The target is the FKBP-type PPIase domain of trigger factor from Streptococcus equi subsp. zooepidemicus.

Target sequence: GDTVVIDFVGSVDGVEFDGGKGDNFSLELGSGQFIPGFEEQLVGAKAGDTVEVNVTFPENYQAEDLAGKAAKFVTTVHEVKAKEVP

Starting binder sequence: MVRRLADLFSRKQIAAIGIMSERGAKRYIRRVLRRRGIDVSDRMIRRVFRELIRRFERMMRSQ

A model of the two together, with the target as the first chain:
Amino acid sequence: GDTVVIDFVGSVDGVEFDGGKGDNFSLELGSGQFIPGFEEQLVGAKAGDTVEVNVTFPENYQAEDLAGKAAKFVTTVHEVKAKEVP
Amino acid sequence: MVRRLADLFSRKQIAAIGIMSERGAKRYIRRVLRRRGIDVSDRMIRRVFRELIRRFERMMRSQ
């Protein structure tokens, strides 16, 4: 899928946490790079959009503080690079 | 050696790893290390991943 360049600010229970902030990250939508449900919510986003991505971390997630918890990531899309299929 | 490899990752990279799937994070870690000329086993990648997640959790708790 398309590649997006994003910033994100994550929160759990409405409380932002420092470890949940990312900057200028390139993500190929559909790649499975991020946790399930994250990438799907960015499909169709355009440069300049801010998208509230709502996900629930898997219960077996490696970060115990996040496992099984619902989180919101306010995600800003800087670029969208369309992937062409020959 | 795990700590030295983990030290190559910035706070922003650790934040991104904290929201990646396990598979995605390991692929990303390998790519970052290879960019620096470092090629290590899958076992070492897994160990570096666990250390970076531990650092991610500390970052969450520092606020």
């Amino acid at each position: 899928g398309d590649t997006v360049v994003i910033d994100f600010v994550g929160s759990v229970d409405g409380v932002e946490f420092d470890g949940g902030k990312g900057d200028n990250f390139s993500l190929e939508l559909g790649s499975g790079q991020f946790i399930p449900g994250f990438e799907e919510q960015l499909v169709g986003a355009k440069a300049g959009d801010t998208v509230e991505v709502n996900v629930t971390f898997p219960e077996n997630y490696q970060a115990e503080d996040l496992a099984g918890k619902a989180a919101k990531f306010v995600t800003t899309v800087h670029e969208v690079k369309a992937k062409e299929v020959p | 050696m795990v700590r030295r490899l983990a030290d190559l990752f910035s706070r922003k990279q650790i934040a991104a790893i904290g929201i990646m799937s396990e598979r995605g994070a390991k692929r990303y870690i390998r790519r970052v290390l290879r960019r620096r000329g470092i090629d290590v086993s899958d076992r070492m990648i897994r160990r570096v991943f666990r250390e970076l997640i531990r650092r991610f959790e500390r970052m969450m708790r520092s606020q």

Every structure here is predicted, and every verdict on binding is computed from those structures rather than measured.

Problem. In the binder's fourth helix, Phe49 rests against target Gln62, and Met60 against target Phe17, Asp65 and Leu66. Is the mutant with F49Y and M60L predicted to bind more weakly or more strongly?

Solution. Neither, so the starting design remains the incumbent, the best so far. Tyr49 still meets Gln62, and Leu60 keeps Phe17 and Leu66 while releasing Asp65. Binder Ile19 loses a backbone hydrogen bond to target Tyr61. Both swaps seem conservative enough to be tolerated.

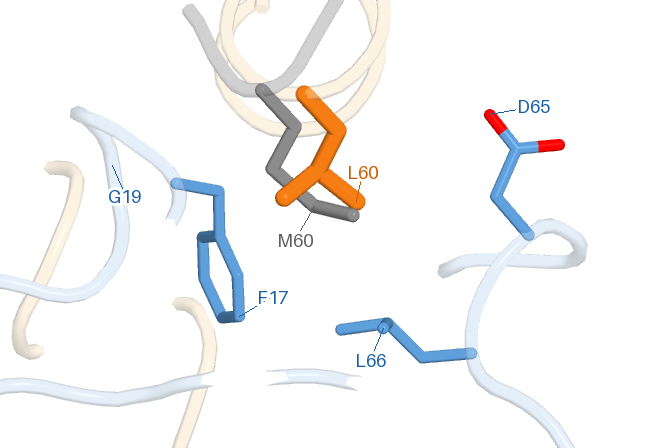
M60L beside target Phe17, Asp65 and Leu66, with the old side chain gray, the new one orange and the target's residues blue. In every panel, a dashed line is a polar contact in that particular model; the discussion ignores those that don't recur across predictions.

Problem. Binder Lys12, in the second helix, forms a salt bridge with target Asp23; Glu22, in the third, hydrogen-bonds to target Gln62; and Phe56, in the fourth, touches target Gly19, Ala63 and Leu66. With K12S, E22K and F56H, is binding predicted to be less or more avid?

Solution. More avid, and this mutant becomes the incumbent. Ser12 hydrogen-bonds to Asp23's side chain and backbone, His56 to Gly19's backbone, and Lys22 only grazes Gln62. Binder Ala15 and Ala16 now reach target Phe8, and binder Ile17's backbone bonds to target Tyr61. Shorter polar side chains may permit closer seating, though no edit can be credited alone.

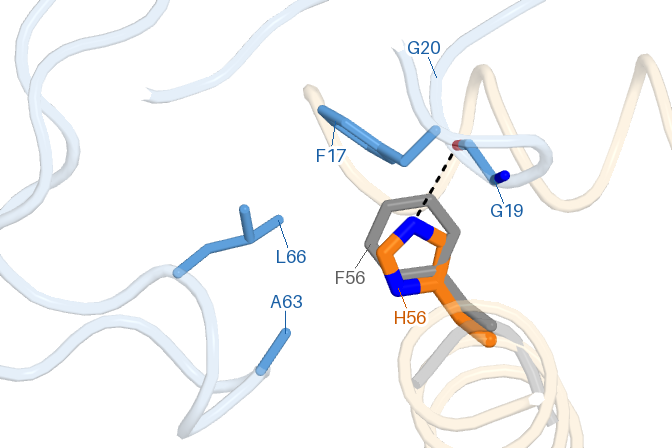
F56H near target Gly19, Ala63 and Leu66.

Problem. Binder Ala16 lies against target Phe8 and Phe25, while His56 hydrogen-bonds to target Gly19. Evaluate A16V with H56Q: a better, worse or equivalent predicted binder?

Solution. Worse. Val16 adds target Phe34, but Gln56 loses the hydrogen bond, and binder Ala15 leaves Phe8. Valine's bulk may lift the second helix, or glutamine may anchor the fourth less well.

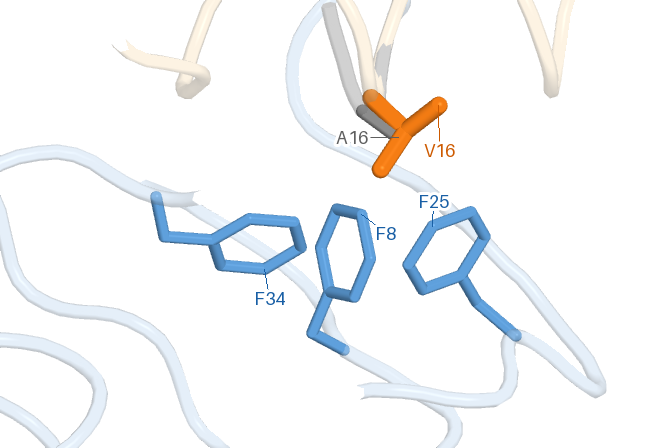
A16V among target Phe8, Phe25 and Phe34.

Problem. Binder Ile19, ending the second helix, nestles among target Phe8, Phe34, Phe38 and Phe73, its backbone bonded to target Ile35 and Tyr61. Ile53, in the fourth helix, touches target Gln62 and Ala63. How would predicted binding shift with I19P and I53L?

Solution. It would weaken sharply, with no reliable docking predicted. Proline is the likelier cause, since it lacks a backbone NH and constrains the chain where backbone hydrogen bonds matter.

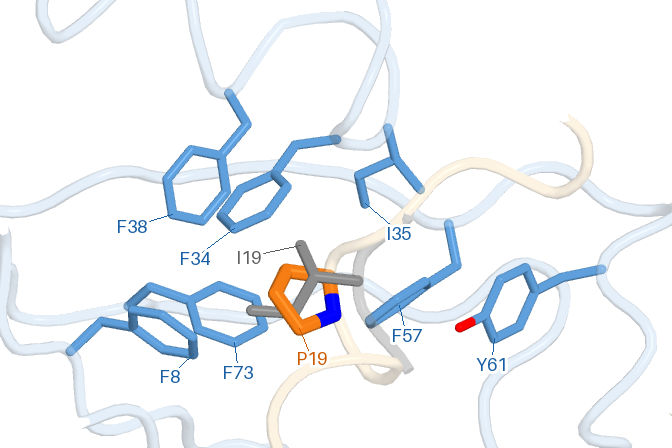
I19P with target Phe8, Phe34, Ile35 and Tyr61.

Problem. Binder Ala16 faces target Phe8 and Phe25, and Ser21, in the loop after the second helix, hydrogen-bonds to the backbone of target Gly32 and Gln33. Going by the predictions, would I regret ordering A16L with S21R?

Solution. Probably: predicted binding gets much worse, and the binder finds no dependable placement. Both edits add bulk where a small residue sat close to the target, so either could crowd the interface.

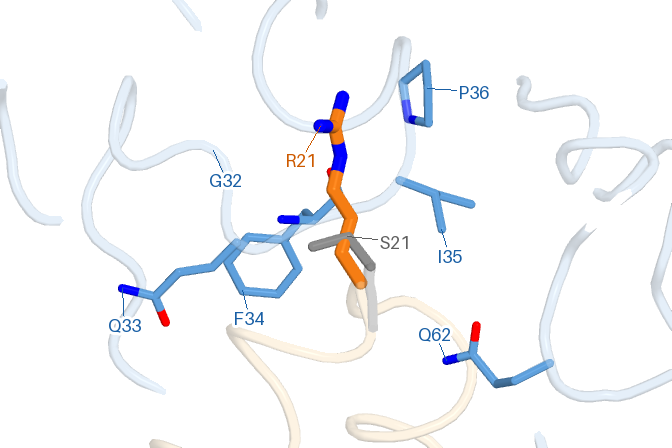
S21R near target Gly32, Gln33 and Ile35.

Problem. In the fourth helix, binder Glu57 touches target Ala63 and hydrogen-bonds to the backbone of target Glu64, while Met60 touches target Phe17 and Leu66. What are E57Q and M60T likely to do to binding?

Solution. They are predicted to enhance it, giving a new incumbent. Gln57 only brushes the target, Thr60 keeps Phe17, and binder Arg61 settles against target Asp65. Removing a negative charge near Glu64 and Asp65 may ease repulsion, though threonine's contribution cannot be separated.

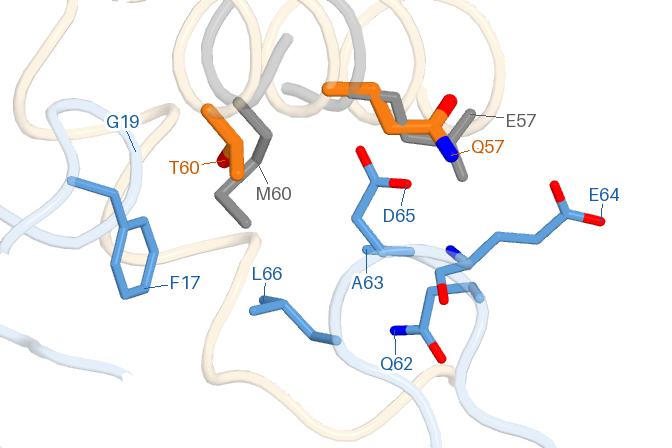
E57Q and M60T opposite target Phe17, Glu64 and Asp65.

Problem. Binder His56 hydrogen-bonds to target Gly19, and Gln57 skims the target loop around Ala63. Is the mutant with H56R and Q57M expected to bind more weakly or more strongly?

Solution. Far more weakly. Arg56 forms a salt bridge with target Asp65 but loses the Gly19 hydrogen bond, and Met57 hardly makes contact. Binder Arg61 loses its own bridge to Asp65, so the new arginine may merely displace an existing partner.

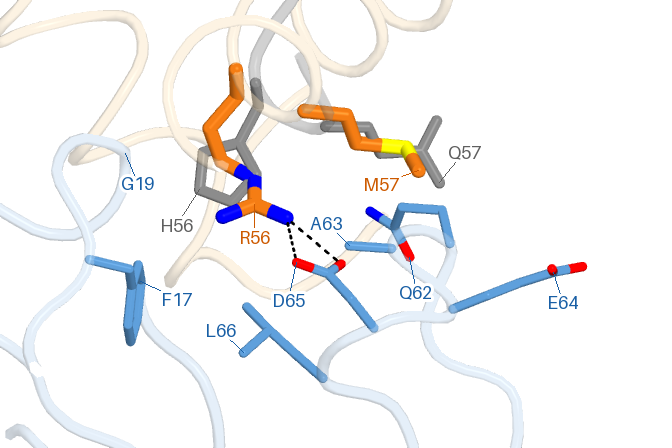
H56R and Q57M near target Gly19 and Asp65.

Problem. Binder Ala15, in the second helix, touches target Phe8, and the loop residue Met20 lies across target Phe25, Gln33 and Phe34. With A15L and M20N, is binding predicted to be less or more avid?

Solution. Much less avid, with no trustworthy arrangement of the complex. Leucine may not fit alanine's space, and short, polar asparagine is probably a poor cover for aromatic rings.

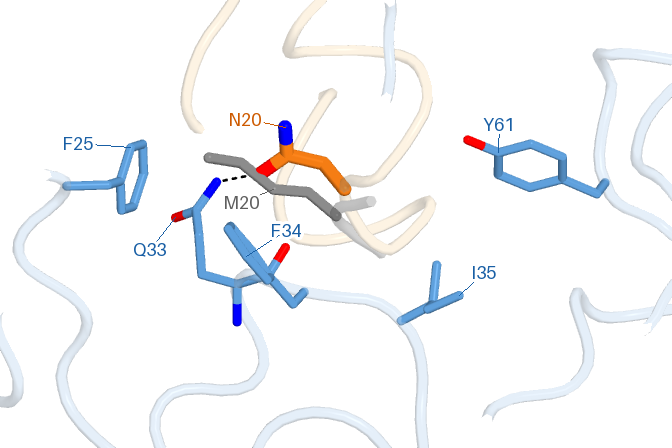
M20N beside target Phe25, Gln33 and Phe34.

Problem. Binder Ile17 bonds through its backbone to target Tyr61, and Tyr28, in the third helix, leans on target Phe25. Evaluate I17V with Y28R: a better, worse or equivalent predicted binder?

Solution. Far worse. Arg28 still reaches Phe25, but Val17 loses the hydrogen bond and binder Ala16 leaves target Phe8. Either edit may disturb how the binder's helices support each other, shifting the second helix.

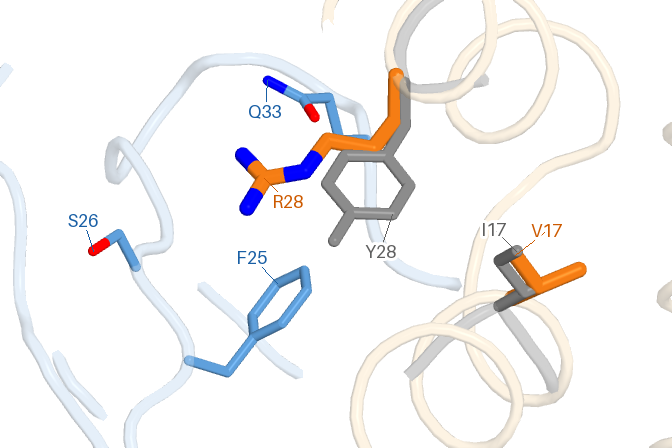
Y28R and I17V, with target Phe25, Ser26 and Gln33.

Problem. Binder Ser21 hydrogen-bonds to the backbone of target Gly32 and Gln33, and Thr60 touches target Phe17. How would predicted binding shift with S21E and T60L?

Solution. It would weaken greatly. Glu21 keeps the backbone pairing with Gln33 and touches target Ile35, but loses serine's other hydrogen bonds; Leu60 adds target Gly19 and Leu66. Leucine was tolerated here earlier, so suspicion falls on glutamate, a charge beside a hydrophobic residue.

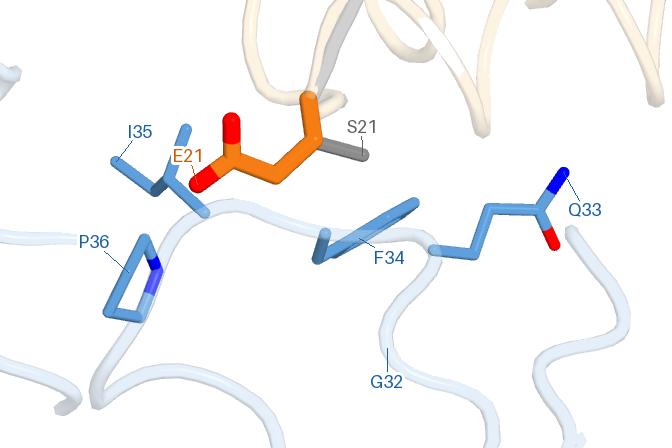
S21E beside target Gly32, Gln33 and Ile35.

Problem. Binder Ala15 touches target Phe8, while Lys22 grazes target Gln62. Going by the predictions, would I regret ordering A15H with K22R?

Solution. Probably, as predicted binding falls steeply. Arg22 remains peripheral, while His15 trades Phe8 for target Asp18 and Gly19, hydrogen-bonding to Asp18's backbone. Binder Ala16 also leaves Phe8, suggesting that the ring pushes the helix out of place.

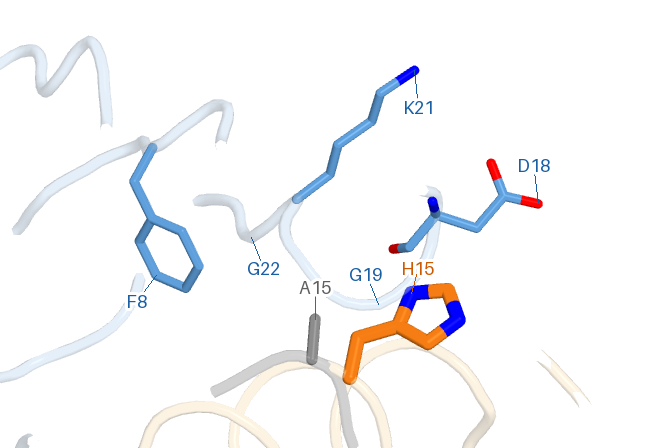
A15H near target Phe8, Asp18 and Gly19.

Problem. Binder Ile19 occupies the target's aromatic pocket, and Tyr28 rests on target Phe25. What are I19F and Y28E likely to do to binding?

Solution. They are predicted to diminish it greatly. Phe19 keeps its backbone bonds but abandons target Phe34 and Phe38, spreading toward target Phe17, Phe57 and Leu66. Glu28 stays on Phe25 and hydrogen-bonds to target Gln33. The ring may be the wrong shape for the pocket, and glutamate may be unwelcome on an acidic target.

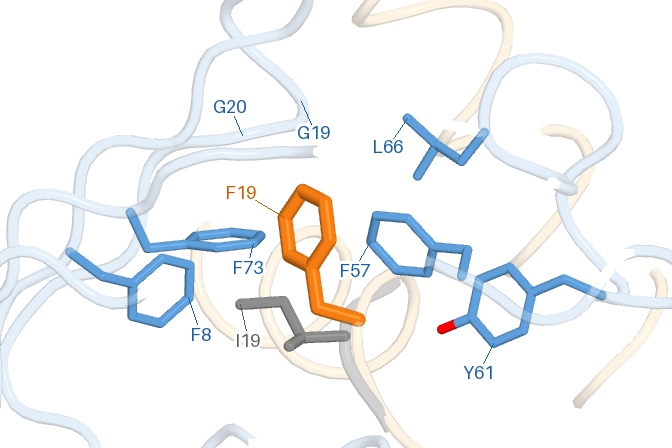
I19F among target Phe8, Phe57, Leu66 and Phe73.

Problem. Binder Tyr28 touches target Phe25, and the terminal Gln63 touches target Phe17. Is the mutant with Y28I and Q63S expected to bind more weakly or more strongly?

Solution. Much more weakly. Ile28 meets target Gln33 instead of Phe25, Ser63 makes no lasting contact, and binder Ile17 loses its bond to target Tyr61. The shorter side chains probably leave both phenylalanines less covered.

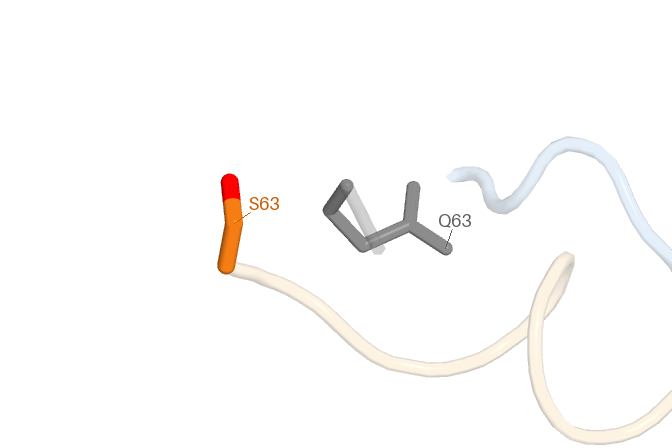
Q63S, with the old binder laid onto the new pose and no target residue near enough to draw.

Problem. Binder Ile19 fills the aromatic pocket, and Met20 covers target Phe25 and Phe34. With I19V and M20R, is binding predicted to be less or more avid?

Solution. Far less avid, and no convincing complex emerges. Valine may underfill the pocket, while arginine brings charge to a hydrophobic patch; either could undo the docking.

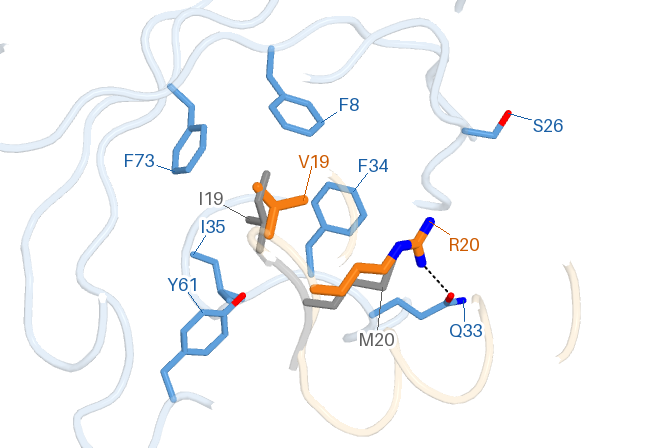
I19V and M20R with target Phe8, Gln33, Phe34 and Phe73.

Problem. Binder Ser21 hydrogen-bonds to target Gly32 and Gln33, and Ile53 touches target Gln62. Evaluate S21T with I53L: a better, worse or equivalent predicted binder?

Solution. Better, and it becomes the incumbent. Thr21 retains only the backbone pairing with Gln33, and Leu53 still touches Gln62, so the contacts do not explain the gain. Threonine might steady the loop, or leucine the helix. Leu53's presence here also points to proline as the earlier problem.

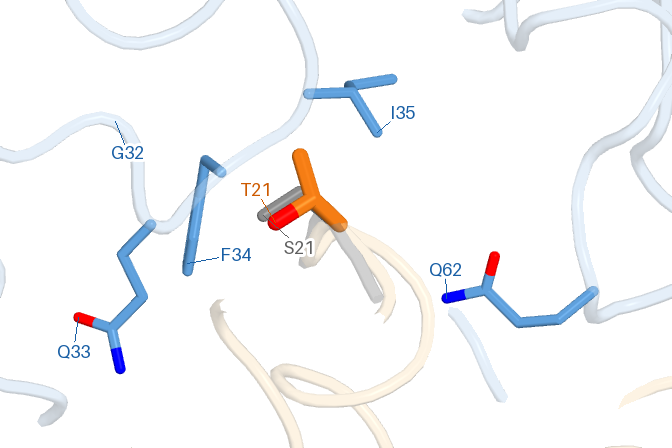
S21T beside target Gly32, Gln33 and Ile35.

Problem. Binder Tyr28 leans on target Phe25, and His56 hydrogen-bonds to target Gly19. How would predicted binding shift with Y28F and H56K?

Solution. It would weaken markedly. Phe28 keeps Phe25, but Lys56 touches Gly19 without bonding to it, and binder Arg61 loses target Asp65. The resemblance to the Arg56 mutant implicates position 56, though tyrosine's hydroxyl may matter too.

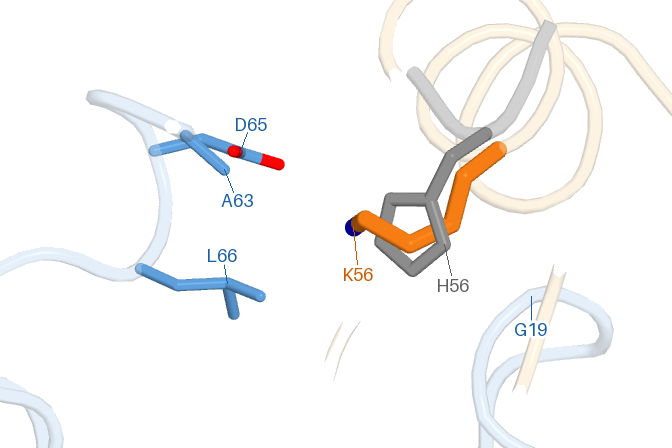
H56K near target Gly19, Asp65 and Leu66.

Problem. Binder Ala15 touches target Phe8, and Ile19 sits among the target's phenylalanines. Going by the predictions, would I regret ordering A15N with I19K?

Solution. Probably: predicted binding is far poorer, with no settled binding mode. Burying lysine's charge in a hydrophobic pocket should be costly, and asparagine may crowd position 15.

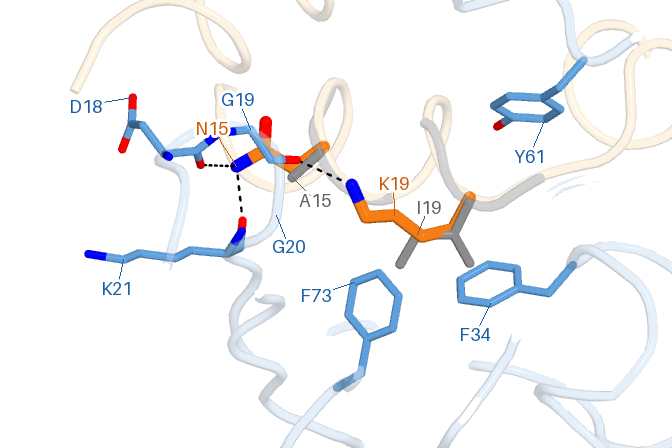
I19K and A15N with target Asp18, Phe34, Tyr61 and Phe73.

Problem. Binder Gln57 brushes target Asp65, and Thr60 touches target Phe17. What are Q57E and T60R likely to do to binding?

Solution. They are predicted to diminish it sharply. Glu57 holds no contact, while Arg60 adds target Leu66 and a salt bridge to Asp65. Binder Met59 leaves target Asp18, and Arg61 stops packing against Asp65. Restored negative charge or arginine's bulk may unseat this helix.

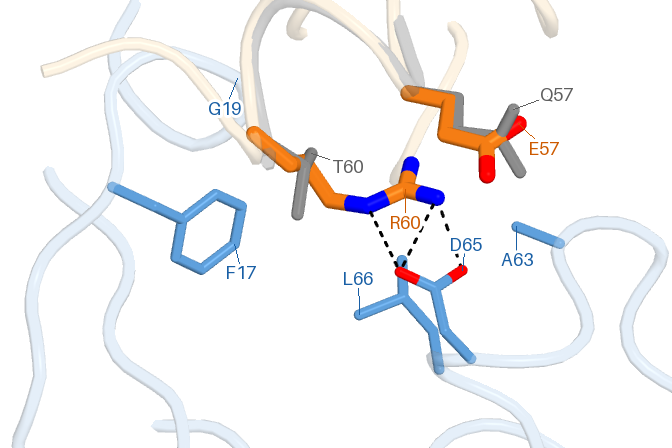
T60R and Q57E near target Phe17, Asp65 and Leu66.

Problem. Binder Ser12 hydrogen-bonds to target Asp23, Lys22 grazes target Gln62, and His56 bonds to target Gly19. Is the mutant with S12T, K22Y and H56M expected to bind more weakly or more strongly?

Solution. Far more weakly. Thr12 keeps its bonds and adds target Phe25, Tyr22 presses on Gln62, and Met56 reaches target Leu66. However, the Gly19 hydrogen bond disappears, as does binder Arg11's salt bridge to target Asp18. The extra packing apparently cannot replace these polar anchors.

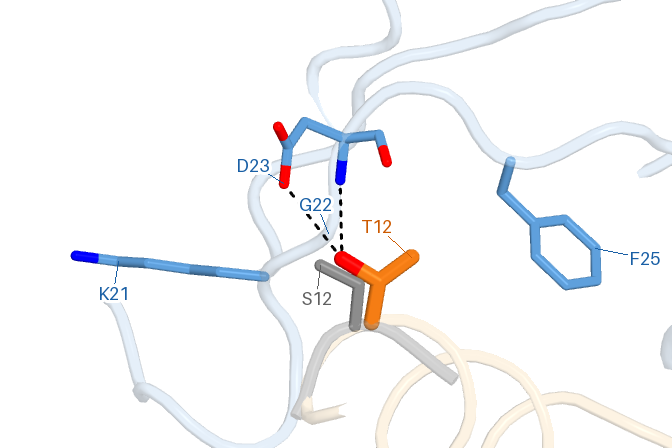
S12T beside target Gly22, Asp23 and Phe25.

The best design carries K12S, S21T, E22K, I53L, F56H, E57Q and M60T, and is predicted to bind far better than the start.

Final binder sequence: MVRRLADLFSRSQIAAIGIMTKRGAKRYIRRVLRRRGIDVSDRMIRRVFRELLRRHQRMTRSQ

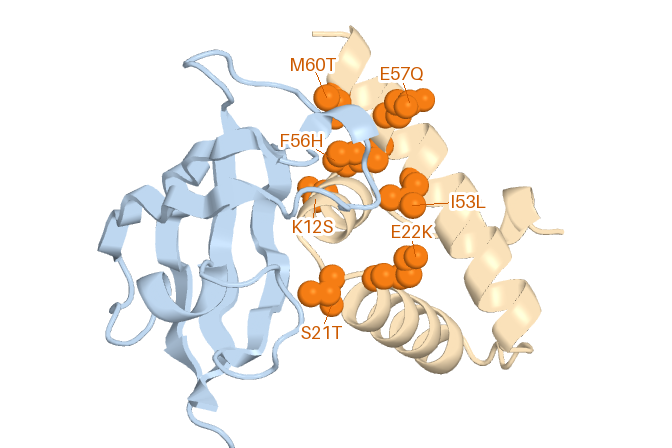
The whole final complex, with the target pale blue, the binder pale orange and side chains that differ from the start as orange spheres.

Because the edits came in groups, preferences at single positions are inferences. The predictions favor a hydrophobic center: binder Ile19 among target Phe8, Phe34, Phe38 and Phe73, with Met20 and Tyr28 covering target Phe25. They favor alanine at binder positions 15 and 16, small uncharged threonine at 21, and intact backbone bonds from this stretch to target Gln33, Ile35 and Tyr61.

Around that center, they favor binder Arg11 against target Asp18, Ser12 against Asp23, His56 against Gly19 and Arg61 against Asp65, with neutral glutamine at 57 and threonine at 60. They disfavor bulk at 15 and 16, charge at 19 through 21, any tested replacement of Ile19 or His56, and extra arginines competing for target Asp65. Added contacts seem to be worth little when they dislodge these anchors.